# Designing an antibody against a Certrevirus endonuclease

Target, the Certrevirus endonuclease: MNPDDLLPTVTAIVGYDIYPHYLVTKGKLLPGGKVKTDCGTYAADSILRILPESDYEQYEATRRKVSSEYREKERQLRVDILKQNGVNFLPVK

Starting antibody Fv, each chain numbered sequentially: VH: EVKLVESGEGLVKPGGSLKLSCAASGFTVDKYSMSWVRQTPEKRLDWVAYIDYVEGDPYYADTVKGRFTISRDNARNTLYLQMSSLKSEDTAMYYCTRDGPYGHAEGMQVWGTGTTVTVSS VL: DIVMTQSQKFMSTSVGDRVSVTCKASQNIHSFVAWYQQKSGQSPKVVIYSADFRYSGVPDRFTGSGSGTDFTLTISNVQSEDLAEYFCHQNSKAPQTFGGGTKLEIK

In silico complex, binder last:
Amino acid sequence: MNPDDLLPTVTAIVGYDIYPHYLVTKGKLLPGGKVKTDCGTYAADSILRILPESDYEQYEATRRKVSSEYREKERQLRVDILKQNGVNFLPVK
Amino acid sequence: EVKLVESGEGLVKPGGSLKLSCAASGFTVDKYSMSWVRQTPEKRLDWVAYIDYVEGDPYYADTVKGRFTISRDNARNTLYLQMSSLKSEDTAMYYCTRDGPYGHAEGMQVWGTGTTVTVSS
Amino acid sequence: DIVMTQSQKFMSTSVGDRVSVTCKASQNIHSFVAWYQQKSGQSPKVVIYSADFRYSGVPDRFTGSGSGTDFTLTISNVQSEDLAEYFCHQNSKAPQTFGGGTKLEIK
Repeated sequence: MNPDDLLPTVTAIVGYDIYPHYLVTKGKLLPGGKVKTDCGTYAADSILRILPESDYEQYEATRRKVSSEYREKERQLRVDILKQNGVNFLPVK
Repeated sequence: EVKLVESGEGLVKPGGSLKLSCAASGFTVDKYSMSWVRQTPEKRLDWVAYIDYVEGDPYYADTVKGRFTISRDNARNTLYLQMSSLKSEDTAMYYCTRDGPYGHAEGMQVWGTGTTVTVSS
Repeated sequence: DIVMTQSQKFMSTSVGDRVSVTCKASQNIHSFVAWYQQKSGQSPKVVIYSADFRYSGVPDRFTGSGSGTDFTLTISNVQSEDLAEYFCHQNSKAPQTFGGGTKLEIK
């Protein structure tokens, strides 16, 4: 039996500092605040938050929603900037 | 400039051995997780081996376990793939890759140019 | 091992069109999917990771979507430089695995 199998499974938020996106993952909470997954380990300083394992689905669904809303706002901002500079889009019909 | 350059290409007979090197520049190999990925003549991509920068743990595809060893030399800033007991199905272009700064979930963000391994009688 | 299936091996489209490349995982991998573009004679390059995050410098006409087992890379307003092979990749569980690829041709 691998000793790590006895450690608690947690939900971890892995953050980015410039773009409003983040990752939600599950893994074993190691000493020092690291999170070991089935594919690799996240360093403690990459982790924004540790949450109960049961929070995974809620936070992952939120992450997808936030990502979708950000992309739509980015698109709209680009359209607005183009209009400010005299580039207008006509409806296709 | 972040860059990966593989070397060690070779033509070997089945059962032979070969060691591939991947020289890294623009970052240090101990600060990023890295992989070997191969592309077969049929253009299929196979993940081969991975080394986790946080724990230094190696991970291997089942088809290469016990035959291949991934390692790194931090002083030379170089990743290695020691291959032994080579089979014809190991014939491929071998790429060295580096993950994003937050680990494996960010995909393989840097790829080398590749080095060719041919295993034939 | 998690099998990643790209059921379409070849797709043909025209400049300005919208095309979707699909990928199915053999088990739930949540959002742990990346997409790679490989042009002839070049190494693969990541375009999307974490199912829907665009890599730096990738045009916004590339979008990723899906979670669980079904994933899609969509290219809107296709350009001639999008001629490439596209691979999905799971990084949820080792061994990491790739789809078989979808070759996109531009008429």

All structures and binding effects here are computed, and none has been tested experimentally.

## Round 1: light S50G/S92N

Q: Is light S50G/S92N predicted to bind more strongly than the starting design?

A: No, about equally. Light Ser50 only grazes target Leu23 and Arg63, while glycine hydrogen-bonds to Arg63 through its backbone. Light Asp52, however, loses its hydrogen bond to target Ser67, perhaps offsetting that gain. Light Asn92, like serine, just brushes target Asp38 and Cys39. The starting design stays.

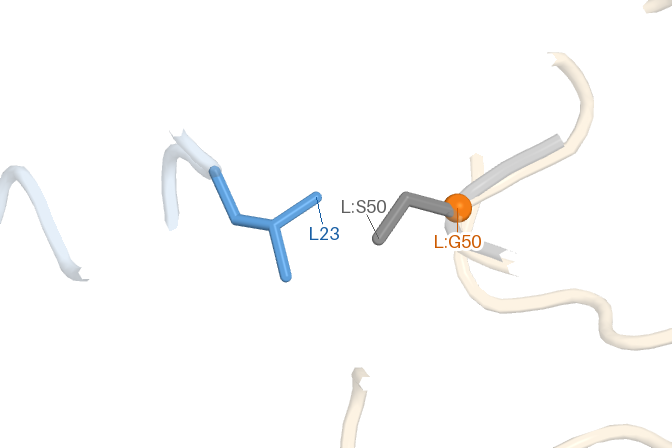
Light S50G near target Leu23, with the old side chain gray, the new orange and target residues blue. Throughout, dashed lines are the polar contacts of just the one model drawn; the text goes by what most predictions agree on, which may be fewer bonds.

## Round 2: heavy Y53G/H104P, light S92F/A94N

Q: Would you expect these swaps to destabilise the complex?

A: Yes, it is likely destabilised. Heavy Pro104 keeps histidine's contacts with target Cys39, Gly40 and Tyr42, and light Asn94 keeps the backbone hydrogen bond to target Asp38 while adding contact with Cys39. Heavy Gly53 gives up a faint touch, and light Phe92 remains peripheral. The contacts don't explain the drop, and the swaps are discarded.

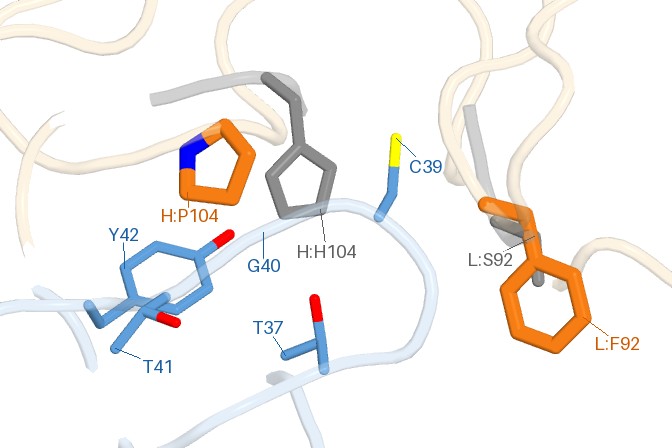
Heavy H104P and light S92F beside target Cys39, Gly40 and Tyr42.

## Round 3: heavy A105P, light S92L

Q: Is this variant predicted to be a better, worse or equivalent binder?

A: Far worse, so the starting design stays. Heavy Ala105, in CDR-H3, skims target Leu23 and Tyr42, and light Ser92 skims target Asp38 and Cys39. The variant cannot be placed reliably on the target. Proline may distort its loop, or leucine may crowd its neighbours.

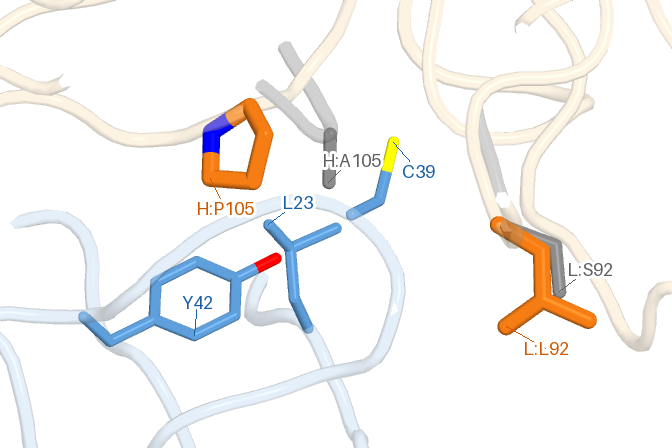
Heavy A105P and light S92L, overlaid on the earlier pose, near target Leu23, Cys39 and Tyr42.

## Round 4: heavy D52I, light Y49N

Q: Is this variant expected to bind the target worse?

A: Yes, far worse, and it is dropped. Heavy Asp52 hydrogen-bonds to both the backbone and side chain of target Thr41, which isoleucine's hydrocarbon side chain cannot do. Light Tyr49, in the framework, lightly touches target Tyr16 and His21. No dependable binding arrangement emerges, so blaming the lost Thr41 bonds is only an inference.

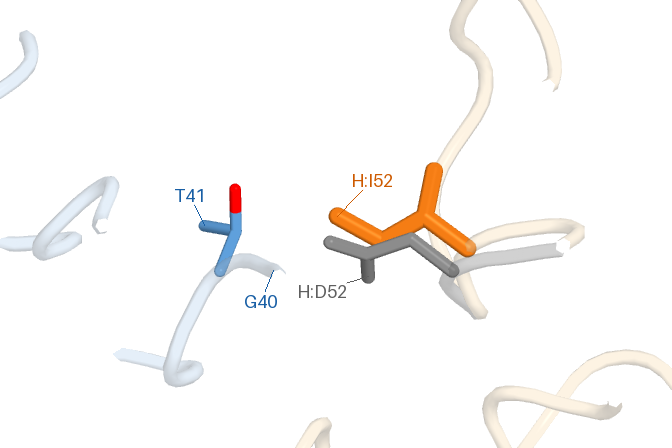
Heavy D52I, overlaid on the earlier pose, beside target Gly40 and Thr41.

## Round 5: heavy Y102H, light H30D

Q: Does this variant gain or lose predicted affinity?

A: It gains, becoming the best design so far. Heavy His102 keeps tyrosine's contacts with target Gly15, Tyr16 and Ser46 and adds a hydrogen bond to the Gly15 backbone. Light Asp30 hydrogen-bonds to target Tyr56, which histidine merely leaned against. Heavy His104 also gains a bond to target Tyr42. Better-matched polar groups probably help, though neither swap is tested alone.

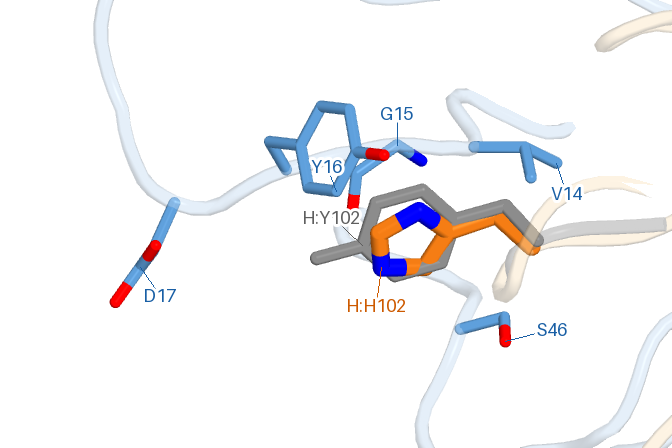
Heavy Y102H among target Gly15, Tyr16, Asp17 and Ser46.

## Round 6: heavy Y59W, light D30V

Q: Do these swaps weaken predicted binding?

A: No, it looks about the same. Heavy Tyr59 rests against target Cys39 and Gly40, whereas tryptophan makes no lasting contact. Light Val30 trades the hydrogen bond to target Tyr56 for contact with target Glu60. Those lost contacts may be dispensable here. The round 5 design stays.

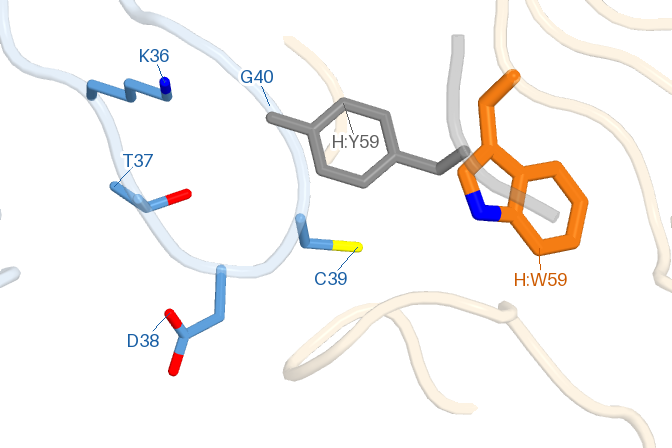
Heavy Y59W near target Asp38, Cys39 and Gly40.

## Round 7: light F53V/S92G

Q: Is light F53V/S92G predicted to bind more strongly than the best design so far?

A: Yes, and both swaps carry forward. Light Val53, in CDR-L2, keeps phenylalanine's contact with target His21, while light Gly92 just brushes target Cys39. Heavy Ala105 now meets target Leu23, and CDR-L3 rearranges its contacts with target Asp38. Smaller residues may let the loops settle, although the contacts offer no clear explanation.

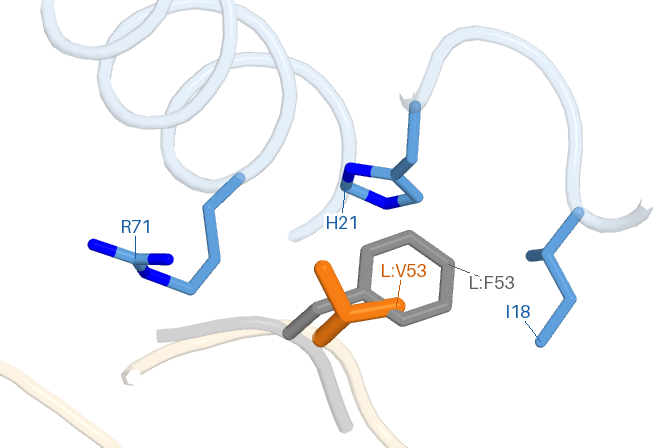
Light F53V near target Ile18, His21 and Arg71.

## Round 8: heavy V54L, light D30I

Q: Would you expect these swaps to destabilise the complex?

A: Yes, likely severely, leaving no trustworthy pose. Heavy Val54 nestles against target Lys34, Thr41 and Ala43, where the longer leucine may not fit. Light Ile30 cannot make aspartate's hydrogen bond to target Tyr56, but valine was tolerated there in round 6, so that loss alone seems insufficient. The round 7 design stays.

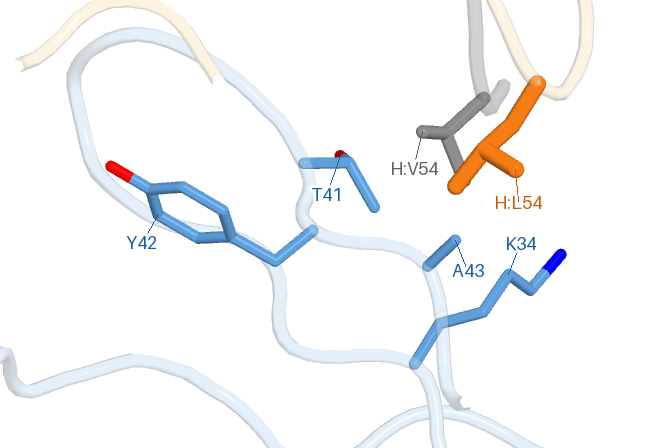
Heavy V54L beside target Lys34, Thr41 and Ala43.

## Round 9: heavy H104F, light Y49L

Q: Is this variant predicted to be a better, worse or equivalent binder?

A: Worse, so it is set aside. Heavy Phe104 still lies against target Cys39, Gly40 and Tyr42, but lacks the ring nitrogens to hydrogen-bond to Tyr42. Light Leu49 keeps tyrosine's contact with target Tyr16. Heavy Asp57 also loses a salt bridge to target Lys36. The lost polar contacts plausibly outweigh new ones around target Asp17.

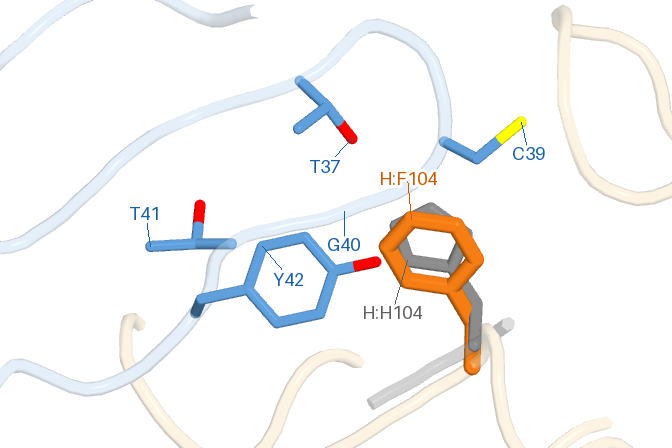
Heavy H104F against target Cys39, Gly40 and Tyr42.

## Round 10: heavy Y53F, light D52N

Q: Is this variant expected to bind the target worse?

A: Yes, worse, and the round 7 design stays. Heavy position 53 only grazes target Ala43 with either ring. Light Asp52 forms a salt bridge with target Arg71, which neutral asparagine exchanges for hydrogen bonds to Arg63 and the Arg64 backbone. This arginine-rich helix probably prefers a negative charge, though heavy-chain contacts are lost too.

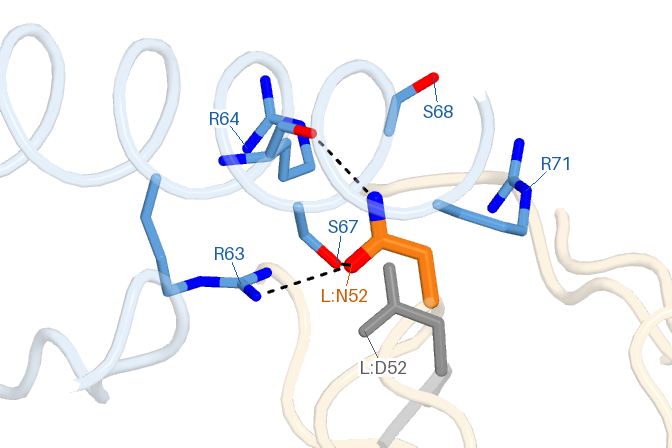
Light D52N facing target Arg63, Arg64, Ser67 and Arg71.

## Round 11: heavy E55D/D99G, light D30E/F32H

Q: Does this variant gain or lose predicted affinity?

A: It gains, and all four swaps carry forward. Light Glu30, longer than aspartate, exchanges the hydrogen bond to target Tyr56 for bonds to Thr25 and the Lys26 backbone. Light His32 keeps phenylalanine's contact with target Leu23 and adds a bond to Tyr42, while heavy His104 gains one to target Thr37.

Heavy Asp55 gives up glutamate's salt bridge to target Lys34, and heavy position 99 has no stable target contact either way. The new polar network is a plausible cause, but no single swap can take credit.

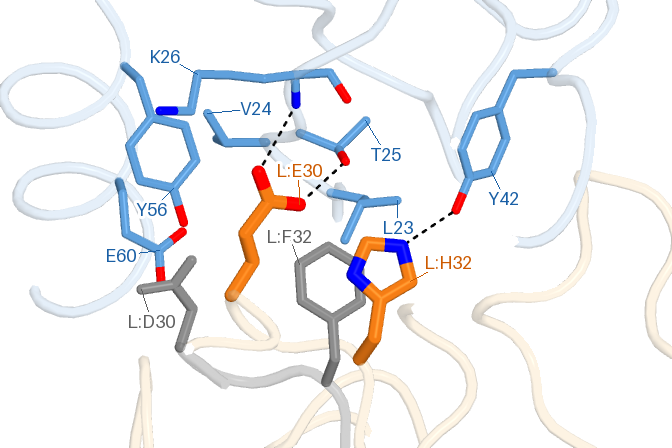
Light F32H/D30E near target Leu23, Thr25, Lys26, Tyr42 and Tyr56.

## Round 12: light Y49R/D52F/G92F/A94G

Q: Do these swaps weaken predicted binding?

A: Yes, greatly, and they are discarded. Light Arg49 loses tyrosine's contact with target Tyr16. Light Phe52 touches target Ser67 and Arg71 but forfeits aspartate's salt bridge to Arg63 and hydrogen bond to Ser67. Light Phe92 remains peripheral, and light Gly94 still bonds to target Asp38 but leaves Cys39. As in round 10, removing the negative charge may contribute.

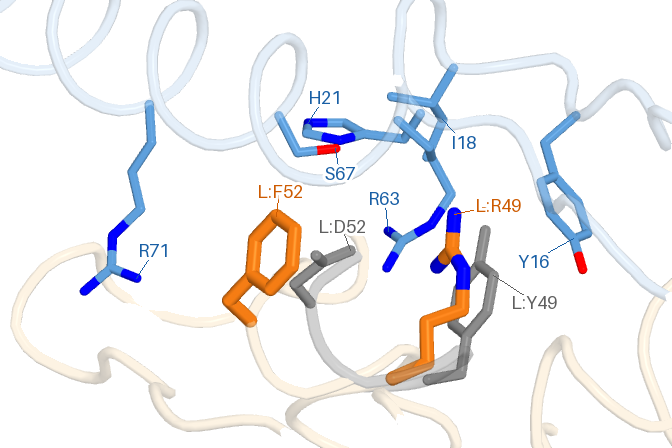
Light D52F/Y49R near target Tyr16, Arg63, Ser67 and Arg71.

## Round 13: light E30Y/H32T

Q: Is light E30Y/H32T predicted to bind more strongly than the best design so far?

A: No, far more weakly. Light Tyr30 retains contact with target Tyr56 but loses glutamate's bonds to Thr25 and Lys26. Light Thr32, shorter than histidine, no longer reaches target Leu23 or Tyr42. This supports the idea that the CDR-L1 network matters, without separating the two positions. The round 11 design stays.

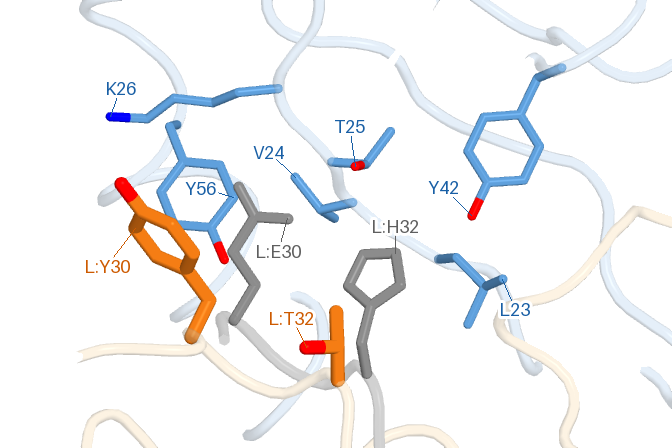
Light E30Y/H32T near target Leu23, Thr25, Tyr42 and Tyr56.

## Round 14: heavy D55E, light S31N

Q: Would you expect these swaps to destabilise the complex?

A: Yes, likely by a lot, so neither is kept. Heavy Glu55 restores the salt bridge to target Lys34. Light Asn31, like serine, only skims the target, but its neighbours suffer: light Glu30 loses its bond to target Lys26, and light His32 leaves target Leu23. The larger asparagine may disturb CDR-L1, at a cost the salt bridge cannot repay.

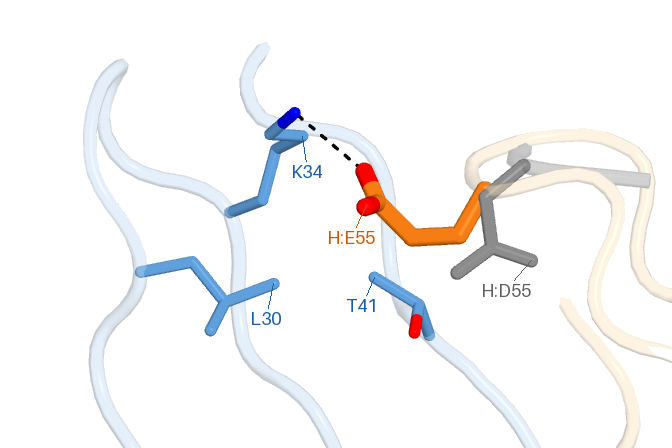
Heavy D55E near target Leu30, Lys34 and Thr41.

## Round 15: heavy D52Y/D55S

Q: Is this variant predicted to be a better, worse or equivalent binder?

A: Far worse, and it is dropped. Heavy Tyr52 hydrogen-bonds to the backbone of target Ala43 in place of aspartate's bond to Thr41, and heavy Ser55 loses a faint touch on Thr41. Heavy Val54 comes away from target Lys34, Thr41 and Ala43, suggesting that the bulky ring displaces CDR-H2.

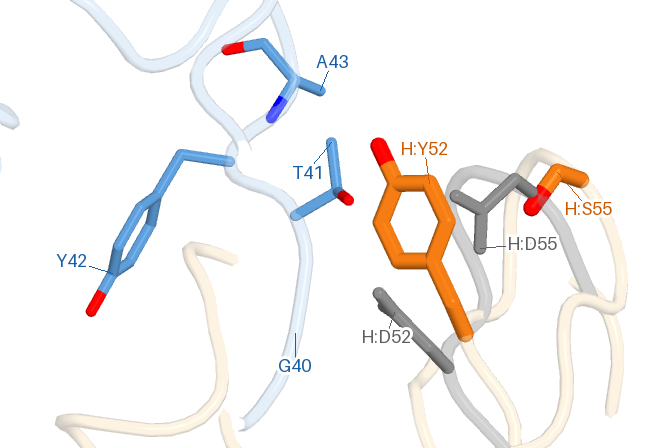
Heavy D52Y/D55S beside target Gly40, Thr41 and Ala43.

## The final design

The round 11 design is the best overall, with far better predicted binding than the start. It carries heavy E55D/D99G/Y102H and light H30E/F32H/F53V/S92G.

Its sequence: VH: EVKLVESGEGLVKPGGSLKLSCAASGFTVDKYSMSWVRQTPEKRLDWVAYIDYVDGDPYYADTVKGRFTISRDNARNTLYLQMSSLKSEDTAMYYCTRGGPHGHAEGMQVWGTGTTVTVSS VL: DIVMTQSQKFMSTSVGDRVSVTCKASQNIESHVAWYQQKSGQSPKVVIYSADVRYSGVPDRFTGSGSGTDFTLTISNVQSEDLAEYFCHQNGKAPQTFGGGTKLEIK

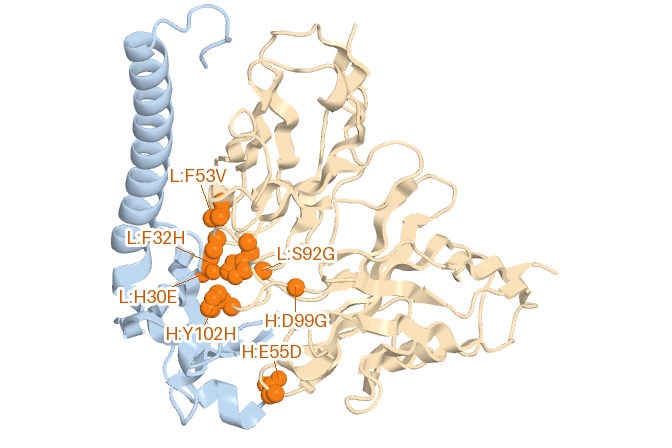
The final complex, target pale blue and binder pale orange, with side chains that differ from the start as orange spheres.

## What this target wants

Swaps always came in groups, so preferences at individual positions are inferred. The predictions favor well-placed polar side chains: histidine at heavy 102 for target Asp17 and Ser46, histidine at heavy 104 and light 32 around target Tyr42, and glutamate at light 30 for target Thr25 and Lys26.

They also favor aspartate at heavy 52 and compact valine at heavy 54 beside target Thr41, and aspartate at light 52 against the arginine-rich helix. Light Arg54 and Asp60, never varied, form salt bridges with target Glu74 and Arg78. Light Tyr49 is best left against target Tyr16, and small residues suit light 31, 53 and 92.

Variants fare worse with proline at heavy 104 or 105, a large hydrophobic residue at light 92, or either Asp52 replaced. A new hydrogen bond or salt bridge is no guarantee of better predicted binding, especially when neighbouring residues lose their hold.